# Working Notes on a Minibinder for Holo-ACP Synthase

## The target and its site

The target is holo-[acyl-carrier-protein] synthase from an unclassified Candidatus Omnitrophota bacterium; the sequence shown may be one domain of it. Enzymes of this family attach the phosphopantetheine arm that acyl carrier protein needs to carry its cargo.

Target sequence: MSTPFQLGIDICNVRRMAQAIERGGARFLDRVFTKAEQTYCSGKRNQYEHYAARFAAKEALIKAKKGGRGRYTLRDIEIVRNSKGAPSLHIDHSARNKLGISATAIFELTMTHEREFAVAAVAMIP

The site centers on a helical stretch from R16 to V32, broken by a loop at G25. It is rich in positive charge (R16, R23, R27, R31), with nonpolar ground between (M17, A20, F28, V32). C12 and F55 lie alongside. Further along come E59, I62, K63 and L74, and a loop running from G67 to Y72 that includes R69.

The binder is a 64-residue minibinder with many acidic residues.

Starting design: DDWEIIDEISDDGDEPDYVVLQRDDGKRIVVPAEDVAPVDEDSDGVVLYTDDDGNTDFFFYRRR

Its loop around residues 33–39 faces the target's R27 and R31. Strand 4 (V46, L48, T50) and strand 5 (G54 to F60) cover the rest. Every structure and outcome here is a model's prediction, and experiments could disagree.

## The 33–39 loop and the end of strand 5

Round 1 makes two edits, A37M and F60H. In the starting design, binder A37 sits in the loop against the target's G24, R27 and F28, while F60, on strand 5, covers R16, Q19, A20 and R23. The pair is predicted to bind more weakly, so the starting design remains the current lead. M37 trades G24 for R31, but H60 keeps only R23, now with a hydrogen bond. The backbone hydrogen bonds from binder A33 and V36 to R27 also disappear. The smaller, more polar histidine probably covers less nonpolar surface, though the two edits can't be separated.

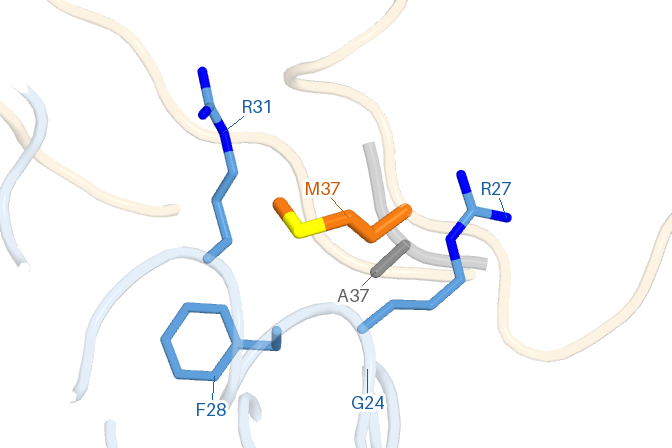
Close-up of A37M near target residues G24, R27, F28 and R31, with the old side chain gray, the new one orange and the target's residues blue. Dashes in these pictures mark polar contacts in a single prediction; the text goes by what most predictions agree on, which may be fewer bonds.

Round 2 stays in this loop with V36I and P38N. Binder V36 gives a backbone hydrogen bond to the target's R27, and P38 only grazes R23 and R27. This version is predicted to bind more tightly and becomes the current lead. I36 keeps the backbone bond, and N38 still makes only light contact, now reaching G24 too. Nearby, binder V39 gains a backbone-to-backbone hydrogen bond with R23, and V46 now touches R23. These added contacts may explain the gain, but neither edit can claim it alone.

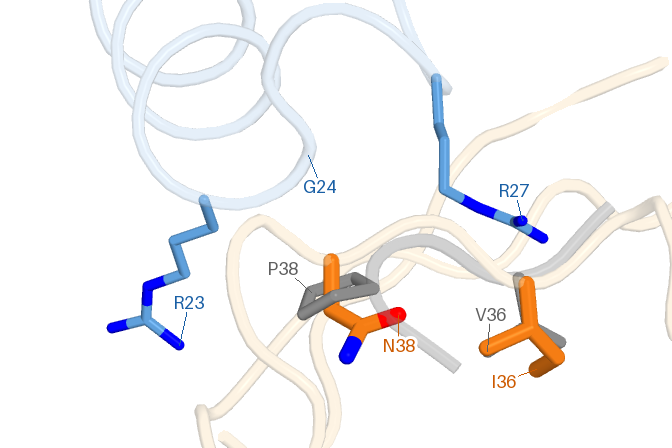
Close-up of P38N and V36I beside target residues R23, G24 and R27.

## Strand 4 and its flanks

Round 3 edits D44E and V46I. Binder D44 lies in the loop before strand 4, brushing the target's R23; V46, on the strand, rests against A20, R23 and F28. The edited design is predicted to bind far more weakly, and the lead stands. The model finds no placement it trusts, so there are no new contacts to read. Both edits preserve the chemistry and add a little bulk, so crowding is a possible cause, but not one the model shows.

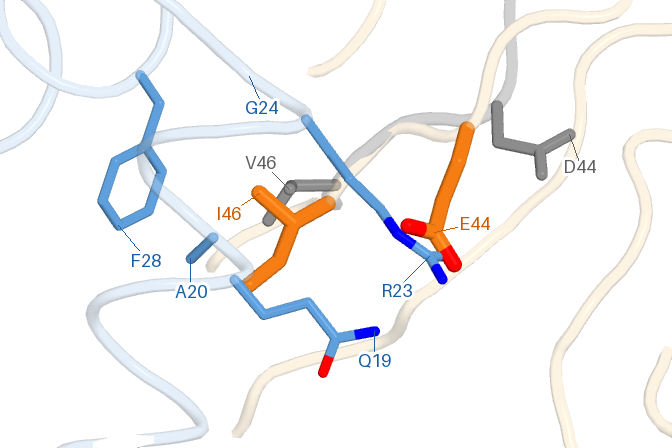
Close-up of V46I and D44E, laid onto the earlier design's pose, near target residues Q19, A20, R23, G24 and F28.

Round 4 puts an acid at two places: V39D in the loop and T50D on strand 4. Binder V39 holds the backbone-to-backbone bond with the target's R23, while T50 touches R69 and gives it a backbone hydrogen bond. Predicted binding falls sharply, and the lead is unchanged. D39 keeps its backbone bond, but D50 has no steady contact, and neighboring D52 loses its own backbone bond with R69. Losing the hold on R69 probably matters, though V39D may contribute.

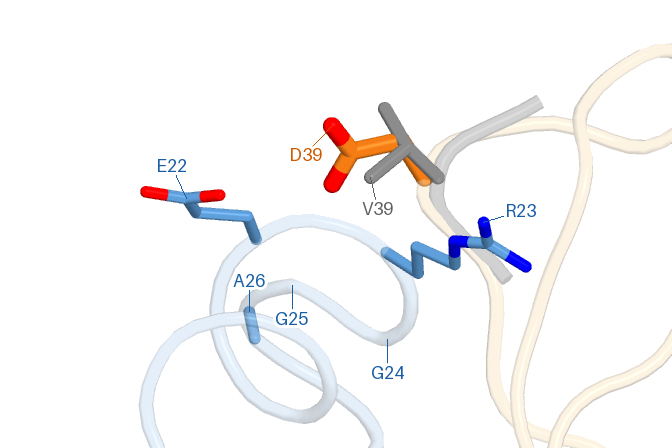
Close-up of V39D near target residues E22, R23, G24, G25 and A26.

Round 5 pairs E34S with L48E. Binder E34, in the loop, lies lightly near the target's R27 and R31; L48, on strand 4, rests against R31 and V32. This pair is predicted to bind far more weakly and is not carried forward. With no reliable placement, its contacts are unknown. A charged glutamate is likely a poor match for nonpolar V32, even with R31 nearby, but the loss of E34's negative charge could also count.

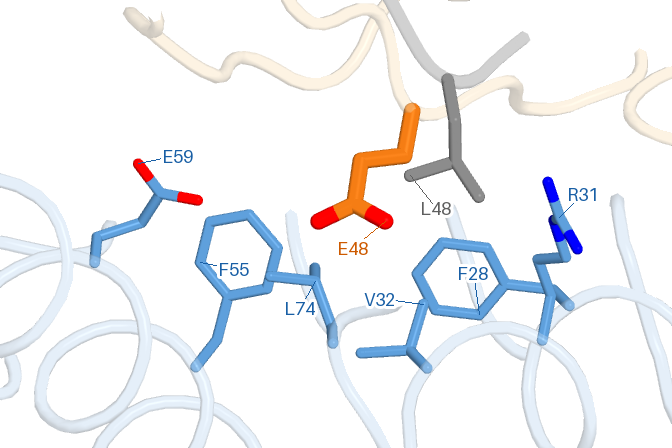
Close-up of L48E, laid onto the earlier design's pose, near target residues F28, R31, V32, F55, E59 and L74.

## The R23 corner and strand 5

Round 6 combines D1Y and V39E. Binder D1, at the start of the chain, has no steady contact in the current lead, and V39 still has its backbone bond with the target's R23. The result is predicted to bind much more weakly, leaving the lead in place. Again the model settles on no clear pose. Exchanging nonpolar V39 for a charged residue may be the trouble, but D1Y came with it, and the contacts offer no explanation.

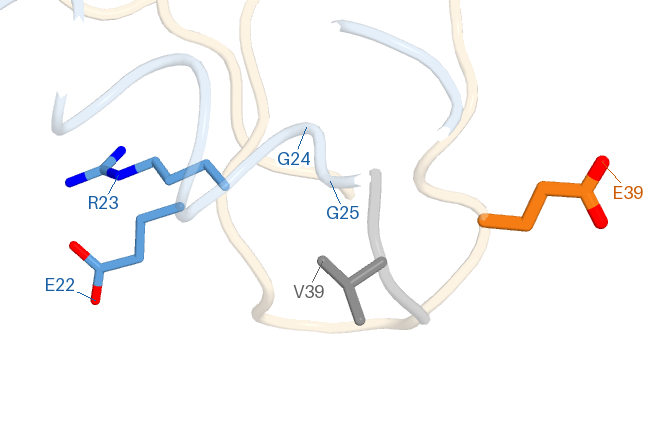
Close-up of V39E, laid onto the earlier design's pose, near target residues E22, R23, G24 and G25.

Round 7 is a single edit, F60A. In the current lead, binder F60 covers the target's Q19, A20 and R23 from strand 5. Without its ring, the design is predicted to bind more weakly, and the lead holds. A60 still touches Q19 and R23 but no longer A20, while binder D44 moves onto R23. As nothing else was edited, the loss traces to this position, most likely because alanine is too small to cover the same surface.

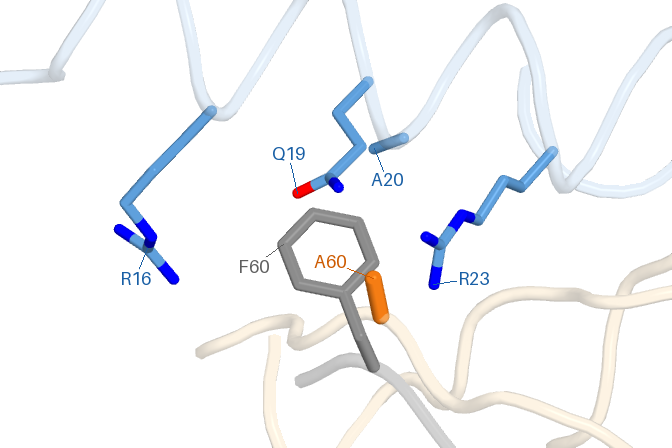
Close-up of F60A near target residues R16, Q19, A20 and R23.

Round 8 tries F60Q alongside D53E. Binder F60 has the same neighbors as before, and D53, in the loop between strands 4 and 5, skims the target's G67, G68 and R69. The pair is predicted to bind more weakly, so the lead does not change. Q60 forms hydrogen bonds to Q19 and R23 but leaves A20; E53 stays marginal, adding a light touch on I62. Binder D44 even gains a salt bridge with R23. The new polar contacts probably don't repay the lost nonpolar cover.

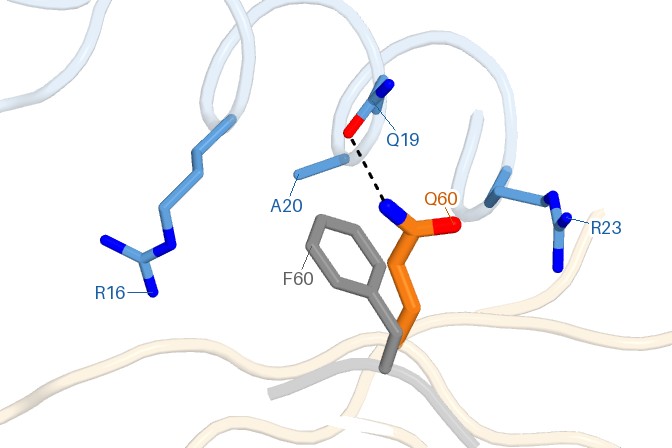
Close-up of F60Q near target residues R16, Q19, A20 and R23.

Round 9 edits D35S and F58A. Binder D35, in the loop, forms a salt bridge with the target's R31. F58, on strand 5, lies among R16, M17, A20, F28 and F55 and gives R16 a backbone hydrogen bond. Predicted binding drops by a large margin, and the lead is kept. No confident placement survives. One edit removes a charge facing an arginine and the other removes nonpolar bulk; either loss could hurt, and this round can't rank them.

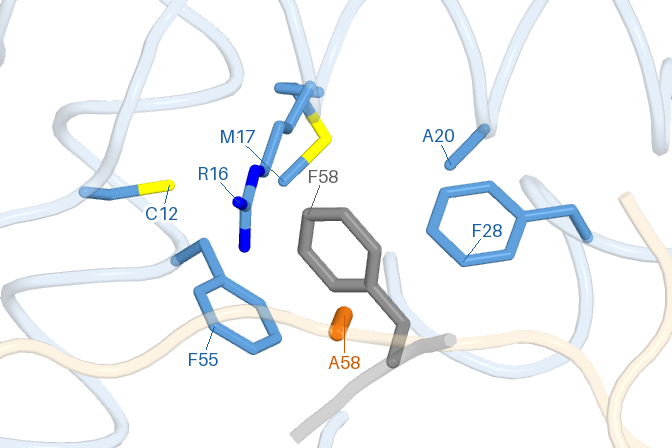
Close-up of F58A near target residues C12, R16, M17, A20, F28 and F55.

## From R31 to the pocket around F58

Round 10 returns to the loop with A37F alone. Binder A37 touches the target's G24, R27 and F28. The edit is predicted to bind more tightly, making it the current lead. F37 keeps those neighbors and reaches R31, while binder E34 gains backbone hydrogen bonds to R27 and R31. The larger aromatic ring likely suits a surface made of F28 and two arginines.

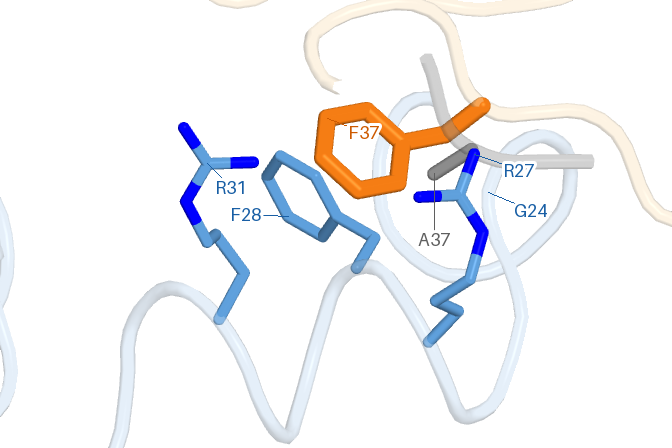
Close-up of A37F near target residues G24, R27, F28 and R31.

Round 11 places tyrosine at two positions, D44Y and F58Y. Binder D44 now rests on the target's R23, and F58 sits among C12, R16, M17, A20 and F55, with its backbone bond to R16. The double edit is predicted to bind far more weakly, and the lead survives. No dependable pose remains to inspect. Y44 gives up a negative charge beside an arginine, and Y58 brings a hydroxyl into a largely nonpolar pocket; either may be at fault.

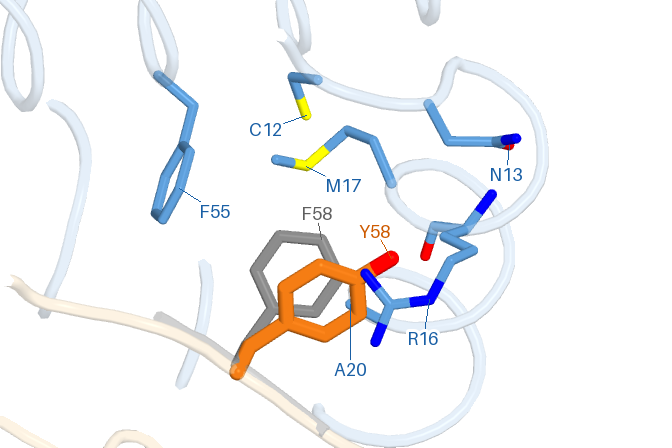
Close-up of F58Y, laid onto the earlier design's pose, near target residues C12, N13, R16, M17, A20 and F55.

Round 12 pairs V30I with F58M. Binder V30, on strand 3, has no steady target contact, while F58 occupies the same pocket as in the previous round. This design is predicted to bind more tightly and takes over as the current lead. I30 still touches nothing steadily. M58 keeps the backbone bond to R16 but rests only on R16 and M17. Elsewhere, binder G45 gains a backbone hydrogen bond to R23, and N55 a hydrogen bond to E59 and contact with K63. Those gains may help, but M58's own contacts don't explain the improvement, and the edits are not separated.

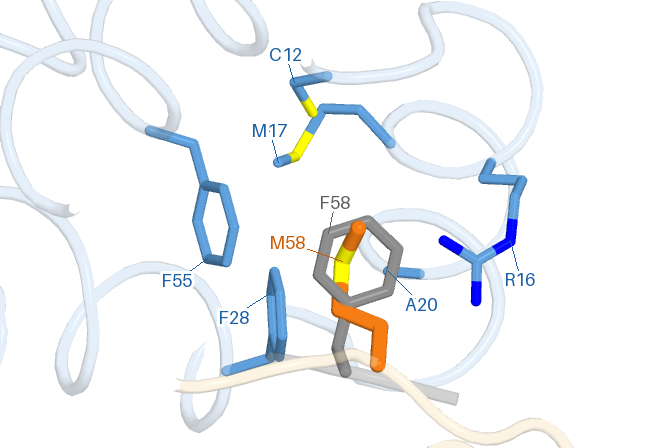
Close-up of F58M near target residues C12, R16, M17, A20, F28 and F55.

## R23 and its neighbors

Round 13 puts serine at both D1 and F60 (D1S, F60S). Binder D1 now forms a salt bridge with the target's R23, and F60 covers R16, Q19, A20 and R23. The change is predicted to bind more weakly, so the lead stays. S1 has no steady contact. S60 makes a hydrogen bond to Q19 and touches R23, but leaves R16 and A20. Lost charge and lost nonpolar bulk are both plausible causes.

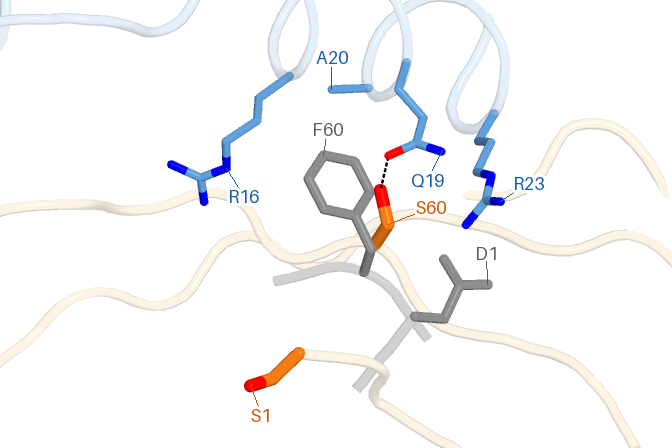
Close-up of F60S and D1S near target residues R16, Q19, A20 and R23.

Round 14 tests F37L with F60Y. Binder F37 rests on the target's R27, F28 and R31, and F60 has the neighbors just described. Together the edits are predicted to bind far more weakly and are set aside. Yet L37 and Y60 keep all those neighbors, and Y60's side chain adds a hydrogen bond to the backbone of R16. The visible losses lie elsewhere: binder E34's backbone bond to R27, D44's salt bridge with R23 and G45's backbone bond to R23. These may contribute, but the contacts at the edited positions don't account for so large a drop.

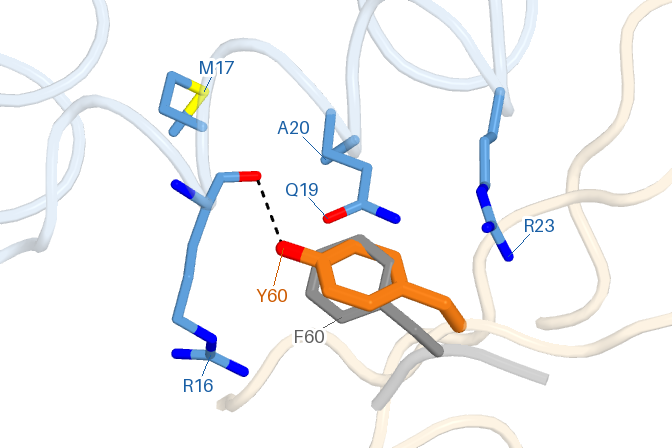
Close-up of F60Y near target residues R16, M17, Q19, A20 and R23.

Round 15 edits two adjacent residues, D44L and G45M. Binder D44 holds the target's R23 by contact and salt bridge, and G45, at the start of strand 4, gives R23 a backbone hydrogen bond. The pair is predicted to bind much more weakly, and the lead remains. The model offers no trustworthy pose. Leucine can't replace the negative charge facing R23, which is a likely part of the problem, with G45M's share unknown.

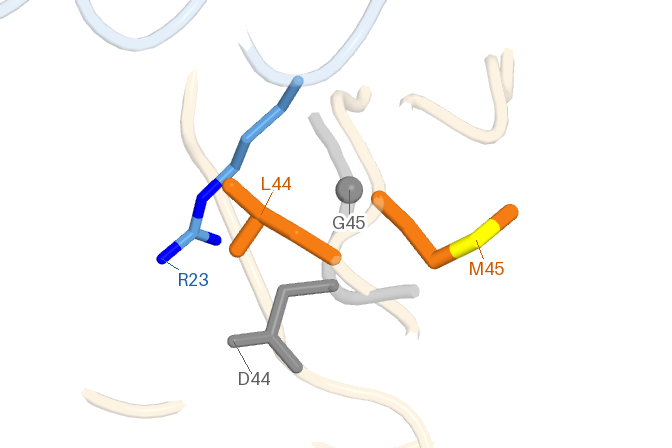
Close-up of D44L and G45M, laid onto the earlier design's pose, near target residue R23.

Round 16 tries G45P and D52N. Binder G45 still has its backbone bond to the target's R23, and D52, in the loop after strand 4, lightly meets G68 and R69. Predicted binding is weaker, and the lead holds. P45 has no steady contact, and D44 loses its hold on R23, although binder V39 and S43 move against that arginine. N52 stays as lightly placed as D52 was. Proline restricts the backbone and its hydrogen bonding, which probably disturbs this corner.

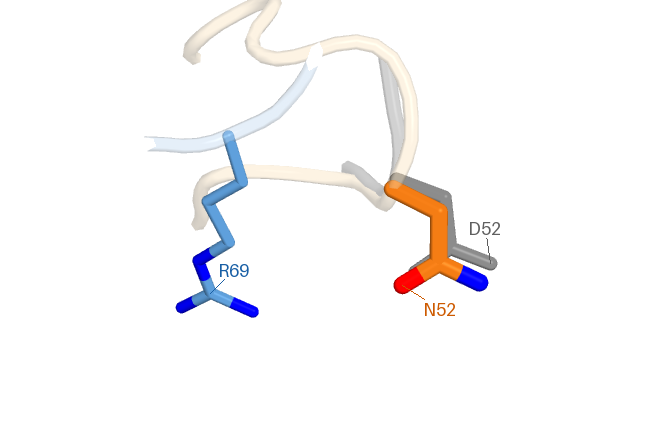
Close-up of D52N near target residue R69.

## Strand 4 between A20 and R69

Round 17 is V46N alone. Binder V46 rests against the target's A20 and F28. The edit is predicted to bind far more weakly, so the lead carries on. N46 still touches A20, and its side chain forms a hydrogen bond to the backbone of G24, but contact with F28 is gone. Binder D44 also lets go of R23, and E34 loses its backbone bond to R31. A polar amide is likely a poor substitute for valine beside F28.

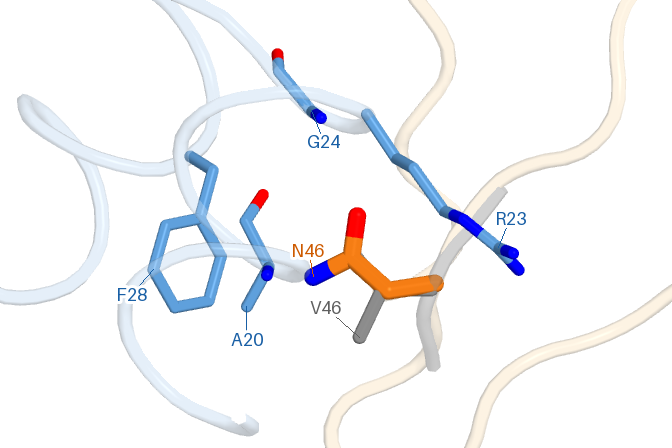
Close-up of V46N near target residues A20, R23, G24 and F28.

Round 18 combines G45W with T50Q. Binder G45 has its backbone bond to the target's R23; T50 touches R69 and gives it a backbone bond. The design is predicted to bind far more weakly, and the lead is kept. Q50 retains both R69 interactions and adds a hydrogen bond to Y72, while W45 has no steady contact. Binder D57 loses its salt bridge with R16, and F60 its contact with R23. The very large tryptophan in glycine's place is the likelier disturbance, but T50Q isn't cleared.

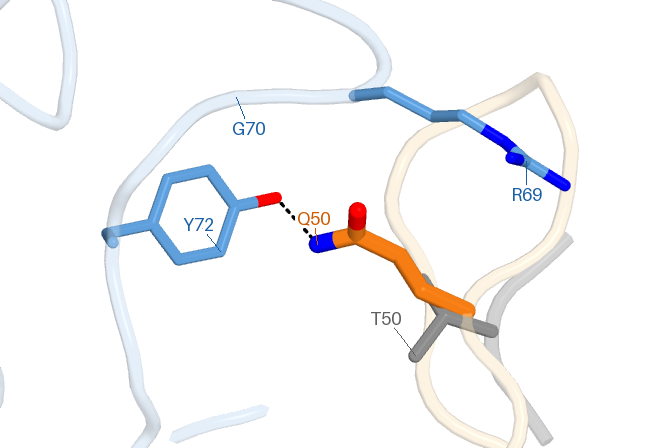
Close-up of T50Q near target residues R69, G70 and Y72.

The best design overall is therefore the lead from round 12, which carries V30I, V36I, A37F, P38N and F58M. It is predicted to bind far more tightly than the starting design.

Best design: DDWEIIDEISDDGDEPDYVVLQRDDGKRIIVPAEDIFNVDEDSDGVVLYTDDDGNTDMFFYRRR

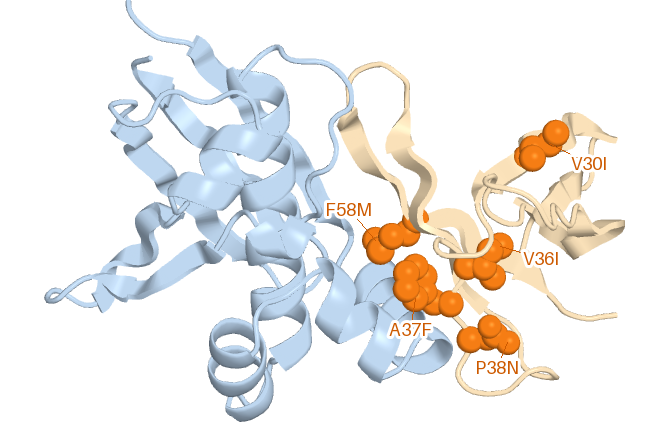
The whole final complex, with the target pale blue, the binder pale orange and the side chains that differ from the start shown as orange spheres.

## What this target wants from a binder

The predictions favor nonpolar side chains over the helical surface, framed by acids that meet its arginines. The clearest evidence comes from single edits. At 37, phenylalanine improves on alanine against R27, F28 and R31; methionine and leucine appear only in weaker pairs. At 60, phenylalanine outdoes alanine, and histidine, glutamine, serine and tyrosine all fare worse in company with other edits. At 46, valine is favored over asparagine, and isoleucine did no better in a pair.

Position 58 is subtler. Methionine is in the best design, while alanine and tyrosine fall in weaker pairs. That points to a sizable nonpolar side chain, but its contacts don't show why methionine should surpass phenylalanine.

Acids at 1, 35 and 44 face R23 or R31, and keeping them looks sensible, though each was replaced only alongside another edit. The same doubt covers keeping E34, L48 and T50, and leaving 45 as glycine, where methionine, proline and tryptophan all came with weaker predictions.

The main thing to avoid is trading nonpolar cover for polarity: at 46 and 60, new hydrogen bonds did not bring tighter predicted binding. Nor do the arginines make every nearby position right for an acid, since designs with one at 39, 48 or 50 all fared much worse, though never as single edits.